# Antibody Fv design against a Hydrogenibacillus cysteinyl-tRNA synthetase related protein

The target is a cysteinyl-tRNA synthetase related protein from Hydrogenibacillus: MHYRHIGDRFDIESYKYDGKLHRRWSGNLLLADGRRIICGNDRVAVTEADGTTWTTREPAICFFDRREWFNVIAMLREDGVHFYCNISTPAEWRRGTLTYVDLDLDVRVTPDGEVEVLDKEEFRVNRERYAYPLKVVTQARRALGRLLRLIQARRPPFDPDVVHRYHARFVRLVGS

The starting Fv, with each chain numbered sequentially: VH: EVQLVESGGGLIQPGGSLRLSCAASGLDYPPLNMHWVRQAPGKGLEWVSVLRLLDDKHYADSVKGRFTISRNNSKNTLYLQMNSLRAEDTAIYYCARVEALSRFSWGQGTLVTVSS VL: DIQMTQSPSSVSASVGDRVTITCRASQGIYNELAWYQQKPGKAPQLLIYAASRLASGVPPRFSGSGSGTDFTLTITSLQPEDFASYYCQQTYKAPSWTFGGGTKVEIK

Predicted complex (target, then binder):
């Protein structure tokens, strides 16, 4: 059996609904309970679907959930915390790798609270391209609504103090 | 290393039933998407079926209503239940999973022969 | 489903020849096309993905081109080990990633 300990590095892989790899990166574990999986990273390699790679430029705290149909990447920049949220299938461990299926829709939140929903046209196209089951479409739409309500209410993880506390934990773990 | 091993092929009369298995070794959990592809003797590759997330199943028109794809997650095994077999179902049956870079990872196949 | 029309169905060729195989999709698939090689008694093996990208270990005499609906596999200077069947596959539209009818490359 594969055990996960706080501080462990693991790969994160997103897929498209037809099973193709979409993106691979990594993080160090900060919390795992029966539902939540929270990790931190800084300056990590990201591999895109076409095999090209790039390196992230800022610290991030990644919030995954084994039941919610979204995940949240909180990026710590000079001007504050920026959130990038993916509408996705719930996160699932596949051996030592955390996996999810990307469902096209994204939400961006700036430090001053501007909210932008991205890639609605991509979702429309991919619904047909990948033949999304009705259940997947329903869950993606429901998740977008729930995500927007959490953002508006500034509920965790959309509280910058929560993000900073996890970042401090990350620094202690990898700075040791 | 992940390996796919098909089994359950053999000789069967028209109208009979057969269940194919595809065991995935080297994995602790089932692959995201699993496919069956067949090849009749001297013929080309024909996509047969896929099992996707949330028990989402799809079939080629030539087998719809006669074949059922399924899996046992605890055994990491994919199945193809083939009913009402016809002579034209005679083929090597491959299981396949989607790998990185938009490609199939193939098993070696199992032969099904339907003849009277 | 996207129909994949592959031609020719067979080719007789000699070692050293240039062989060209074409594949046409019934609708646009961008560059989401794969080419496989299959030798008798073996499972198919990937040659080319994303229309033009060589799979690992594939000799540079193989090349792929095209986008949209029209695609080409070219073998420059055919070798003895290249006598096989070749298949295109669209990898754009799910759930079925359909195949072309195949091209058998035979020794003349």

All structures and binding effects here are computed, not measured, and may be mistaken.

1. Changing heavy-chain D to T at position 56 and light-chain R to S at position 53 is predicted to hurt binding, so the starting design remains the running best. Threonine rests against target P133 as aspartate does, and heavy-chain L53 gains contact with target T89, but serine loses the arginine's hydrogen bond to the target D50 backbone. Either mutation could be responsible.

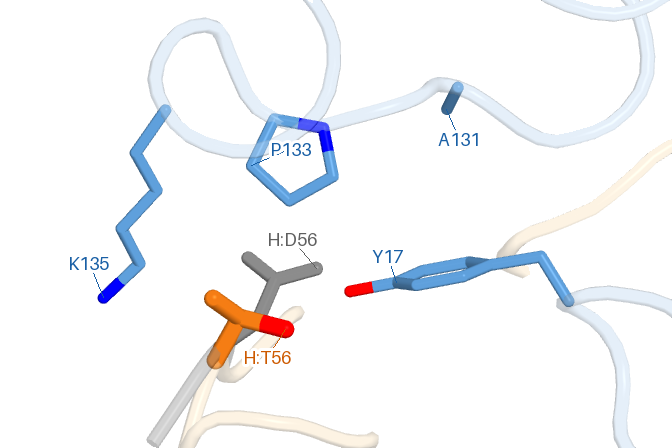
Heavy-chain D to T at position 56, with the old side chain gray, the new one orange, and target Y17, A131, P133 and K135 blue. Dashes in these pictures mark polar contacts in a single prediction; a bond that most other predictions lack is treated as absent in the text.

2. With heavy-chain S to G at position 102, the modelled grip on the target is tighter, and this variant becomes the running best. Serine lies against target K20, while glycine only grazes it. Reduced contact does not itself explain the gain, though removing the side chain may give the lysine room or let the loop relax.

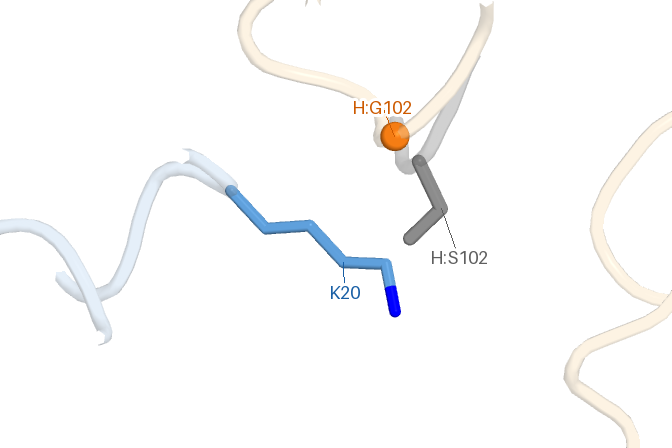
Heavy-chain S to G at position 102, with target K20.

3. The variant with heavy-chain V to T at position 98 and light-chain T to R at position 91 is expected to bind far less strongly and is dropped. In the running best, the valine sits against target G19 and the light-chain threonine's backbone hydrogen-bonds to target K20. The variant has no reliable pose, so a bulky, positive arginine crowding or repelling that lysine is only a guess.

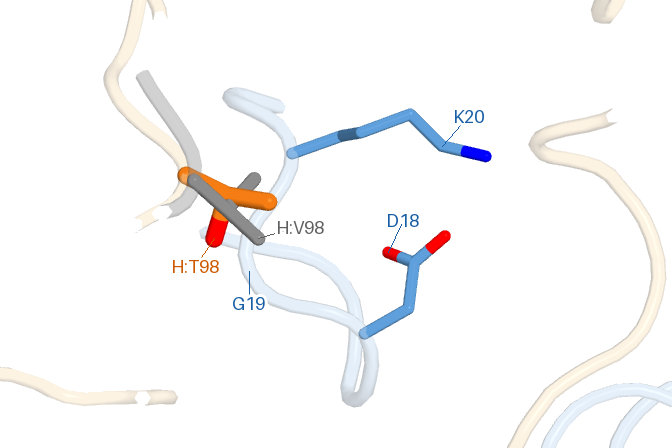
Heavy-chain V to T at position 98, with target D18, G19 and K20.

4. With heavy-chain P to E at position 31, L to P at position 32 and D to S at position 56, the predicted interaction is greatly weakened, and none is kept. Position 31 loses its faint contact with target R94, position 32 leaves target Y15, and position 56 only brushes target Y17 and P133. Hydrogen bonds also vanish between heavy-chain P30 and target R94, and between heavy-chain N33 and target Y17 and D18, suggesting that moving the proline reshapes CDR-H1.

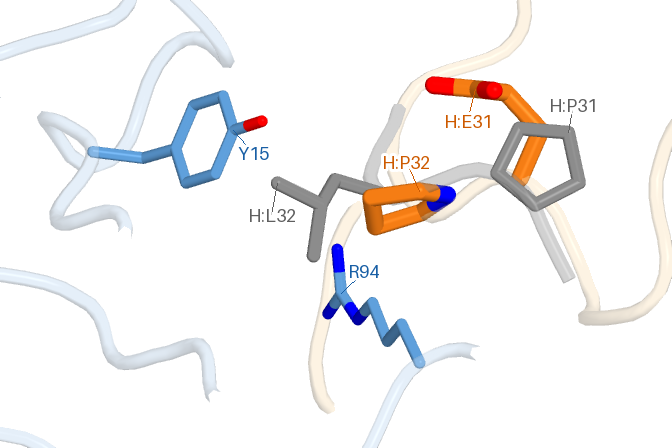
Heavy-chain P to E at position 31 and L to P at position 32, with target Y15 and R94.

5. For light-chain Y to E at position 92 and P to S at position 95, computed affinity is far lower than the running best's, and both are discarded. The tyrosine lies against target R129 and hydrogen-bonds to it through its backbone, while the proline skims target A131. The variant cannot be placed with confidence, so contacts cannot apportion the loss.

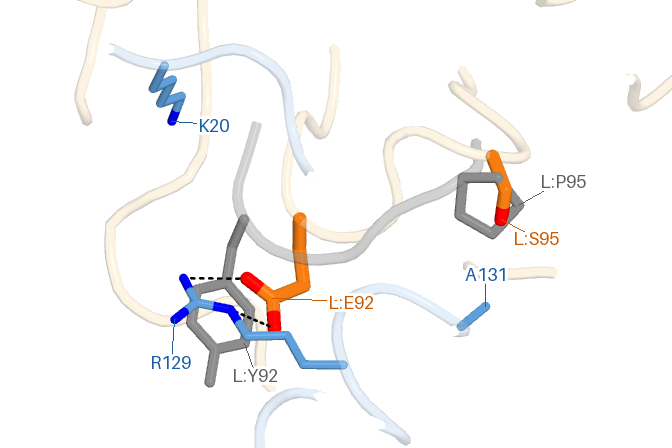
Light-chain Y to E at position 92 and P to S at position 95, with target K20, R129 and A131.

6. Changing heavy-chain Y to S at position 29 and N to V at position 33 is predicted to help binding, and both carry forward. Serine keeps the tyrosine's contact with target R94. Valine trades the asparagine's hydrogen bonds to the target Y17 and D18 backbone for packing against target D18 and G19. A compact nonpolar group may suit the backbone that glycine leaves exposed, although neither mutation is tested alone.

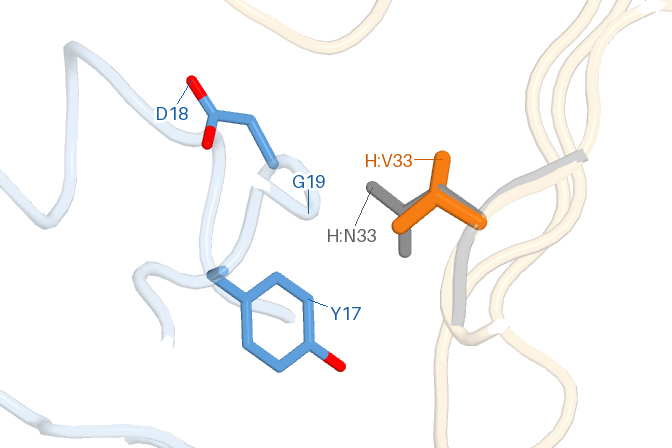
Heavy-chain N to V at position 33, with target Y17, D18 and G19.

7. The variant with heavy-chain S to D at position 29 and V to E at position 33 is expected to bind much less strongly and is set aside. Aspartate stays against target R94 and adds a hydrogen bond to the target R95 backbone. Glutamate replaces the valine's packing with glancing contact at target Y17, D18 and G19. Placing a negative charge beside target D18 plausibly contributes to the loss.

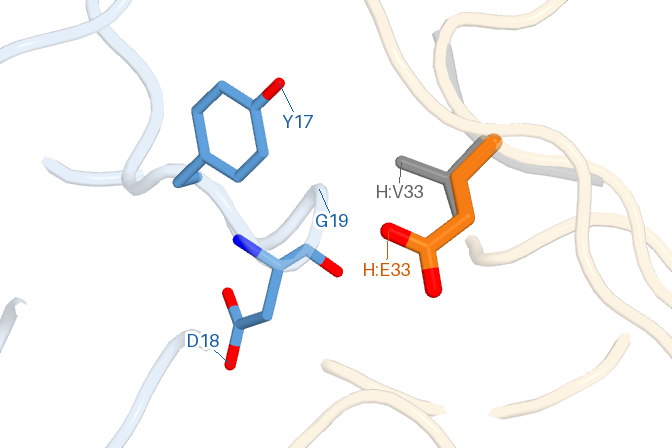
Heavy-chain V to E at position 33, with target Y17, D18 and G19.

8. With heavy-chain P to S at position 30, the predicted interaction is roughly preserved, and the running best keeps proline. Both residues hydrogen-bond to target R94 through their backbone, which may be why the side chain matters little.

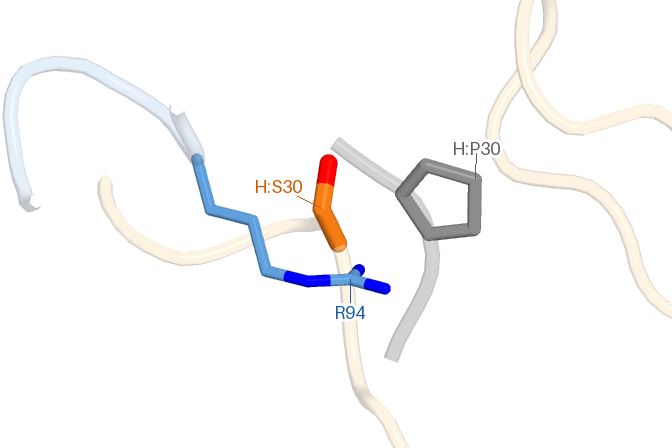
Heavy-chain P to S at position 30, with target R94.

9. For heavy-chain L to F at position 32, R to G at position 52 and V to L at position 98, computed affinity is far lower, and the running best stands. Position 32 lets go of target Y15 and R94, position 52 loses target Y17, Y130 and A131, and heavy-chain positions 28 to 30 shed contacts with target R94 and R95. The new leucine extends from target G19 to D18 and K20, and CDR-H2 gains contacts with target Y17 and V136, but these apparently cannot compensate.

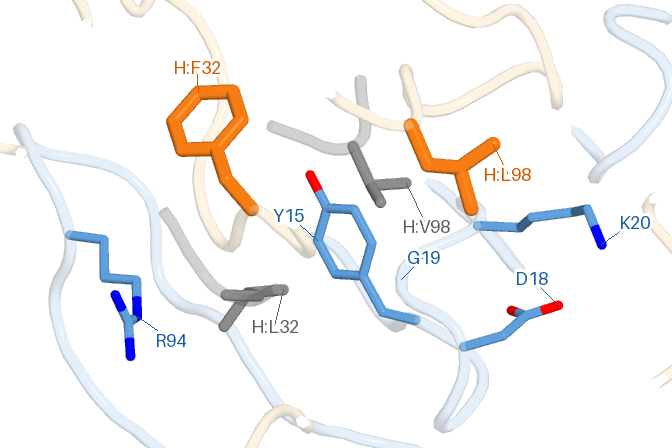
Heavy-chain L to F at position 32 and V to L at position 98, with target Y15, D18, G19, K20 and R94.

10. Changing light-chain P to S at position 95 alone is predicted to hurt binding severely, so proline stays. Either residue only skims target A131, but the neighbours change: light-chain K93 loses target R129 and light-chain W97 loses target D18 and K20, while light-chain A94 picks up target D18. A small polar residue may support the shape of CDR-L3 poorly. This mutation could therefore account for the loss in variant 5.

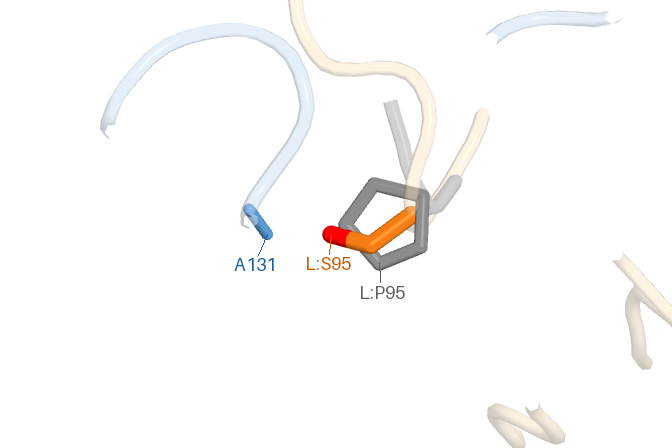
Light-chain P to S at position 95, with target A131.

11. With heavy-chain D to T at position 28 and light-chain K to R at position 93, the modelled grip is about as tight as before, and neither is adopted. Threonine replaces packing and a salt bridge at target R95 with a backbone hydrogen bond. Arginine only brushes target E128 and R129, whereas lysine rests on the latter. Neither original side chain appears essential.

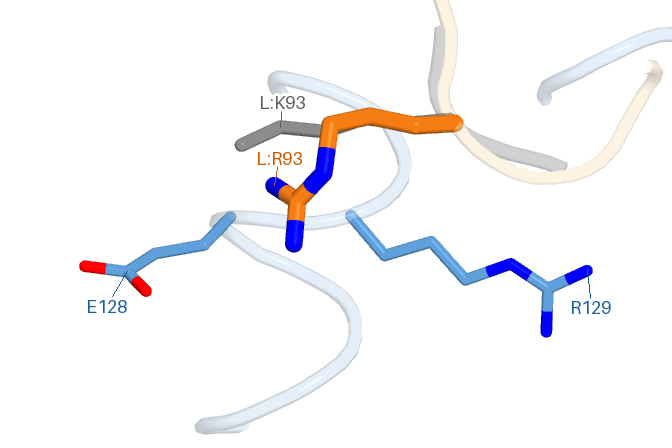
Light-chain K to R at position 93, with target E128 and R129.

12. The variant with heavy-chain D to S at position 56 and G to A at position 102 is expected to bind less strongly and is not kept. Serine loosens the packing on target P133 and only grazes target Y17. Alanine restores the contact with target K20 that fades in variant 2. This fits a preference for minimal bulk at position 102, but losing the aspartate could also explain it.

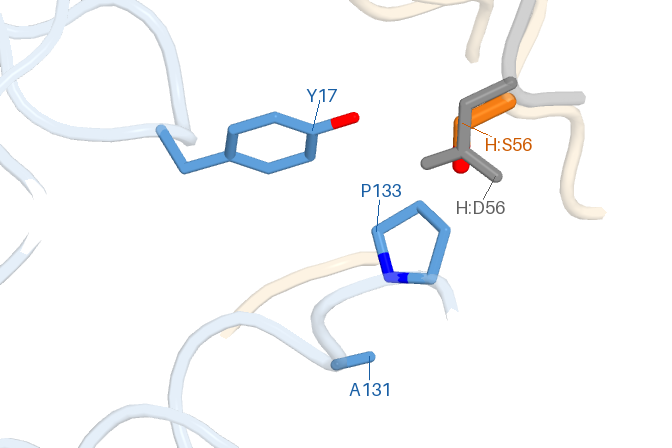
Heavy-chain D to S at position 56, with target Y17, A131 and P133.

13. With heavy-chain R to M at position 52, L to P at position 53 and A to P at position 100, the predicted interaction is strengthened, and all three join the running best. Methionine stays against target Y17 but gives up the arginine's hydrogen bonds to the target Y130 and A131 backbone. The prolines retain their predecessors' contacts: position 53 packs against target Y17 and V101 with a backbone hydrogen bond to the former, and position 100 pairs backbones with target L21. Heavy-chain D56 gains packing and a hydrogen bond at target Y17, while CDR-H1 loses some packing at target R94 and R95. Proline restricts backbone motion and may steady both loops, but the individual contributions are unresolved.

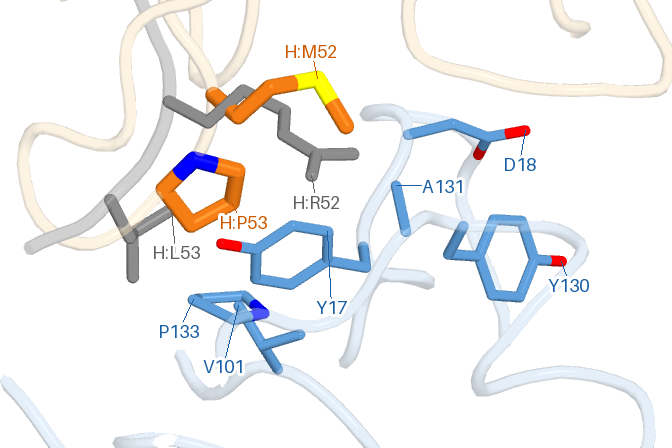
Heavy-chain R to M at position 52 and L to P at position 53, with target Y17, V101, Y130 and A131.

14. For heavy-chain P to L at position 53, D to Y at position 56 and E to Y at position 99, computed affinity is far below the running best's, and none is retained. Positions 53 and 56 both lose their hydrogen bonds to target Y17, with the tyrosine at 56 lying against target P133 and V136. Position 99 remains peripheral but no longer offers a negative charge near target K20. Added packing elsewhere, on target R94 and T89, seems a poor substitute for these polar interactions.

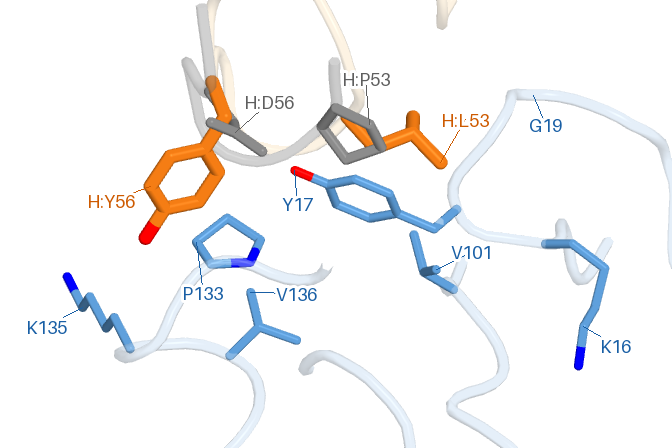
Heavy-chain P to L at position 53 and D to Y at position 56, with target Y17, V101, P133 and V136.

15. Changing heavy-chain S to K at position 29 and light-chain P to V at position 95 is predicted to be about neutral for binding, leaving the running best unchanged. Lysine exchanges a hydrogen bond to target R94 for a salt bridge with target E13 and contact with target T97. Valine sits more fully against target A131, but light-chain T91 and A94 lose their backbone hydrogen bonds to target K20 and R129, respectively. Gains and losses may cancel, or nonpolar valine may replace proline better than serine does.

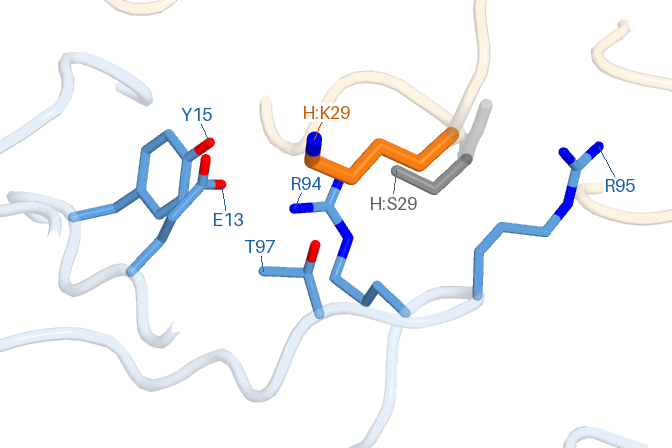
Heavy-chain S to K at position 29, with target E13, R94 and T97.

Variant 13 is the best design overall, with far stronger predicted binding than the start: VH: EVQLVESGGGLIQPGGSLRLSCAASGLDSPPLVMHWVRQAPGKGLEWVSVLMPLDDKHYADSVKGRFTISRNNSKNTLYLQMNSLRAEDTAIYYCARVEPLGRFSWGQGTLVTVSS VL: DIQMTQSPSSVSASVGDRVTITCRASQGIYNELAWYQQKPGKAPQLLIYAASRLASGVPPRFSGSGSGTDFTLTITSLQPEDFASYYCQQTYKAPSWTFGGGTKVEIK

Its mutations are all heavy-chain: Y to S at position 29, N to V at position 33, R to M at position 52, L to P at position 53, A to P at position 100 and S to G at position 102. Its interface is modelled with confidence.

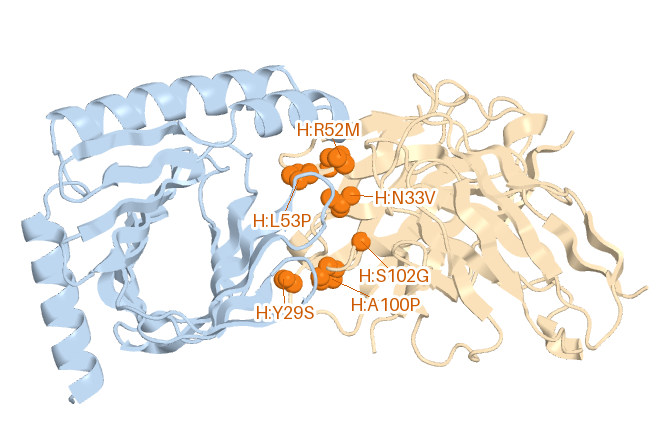
The final complex, with the target pale blue, the binder pale orange and side chains that differ from the start as orange spheres.

The predictions favor a binder that surrounds the target loop from Y17 to L21. Around target Y17, they favor nonpolar heavy-chain M52 and P53 with hydrogen-bonding D56. Every variant replacing that aspartate fares worse, though always alongside other mutations. Further along, they favor compact valines at heavy-chain positions 33 and 98 against target G19, a backbone hydrogen bond from heavy-chain P100 to target L21, and glycine at heavy-chain position 102, the only gain traced to a single mutation.

On one flank, the favored design holds target K20 and R129 through acidic light-chain E32, aromatic light-chain Y92 and W97, and the CDR-L3 backbone, apparently supported by proline or perhaps valine at light-chain position 95. On the other, heavy-chain L32 meets target Y15, while heavy-chain positions 28 to 30 accept varied side chains near target R94 and R95.

The predictions argue most directly against serine at light-chain position 95. On the weaker evidence of combined mutations, they also disfavor glutamate at heavy-chain position 33, proline or phenylalanine at heavy-chain position 32, glycine at heavy-chain position 52 and arginine at light-chain position 91.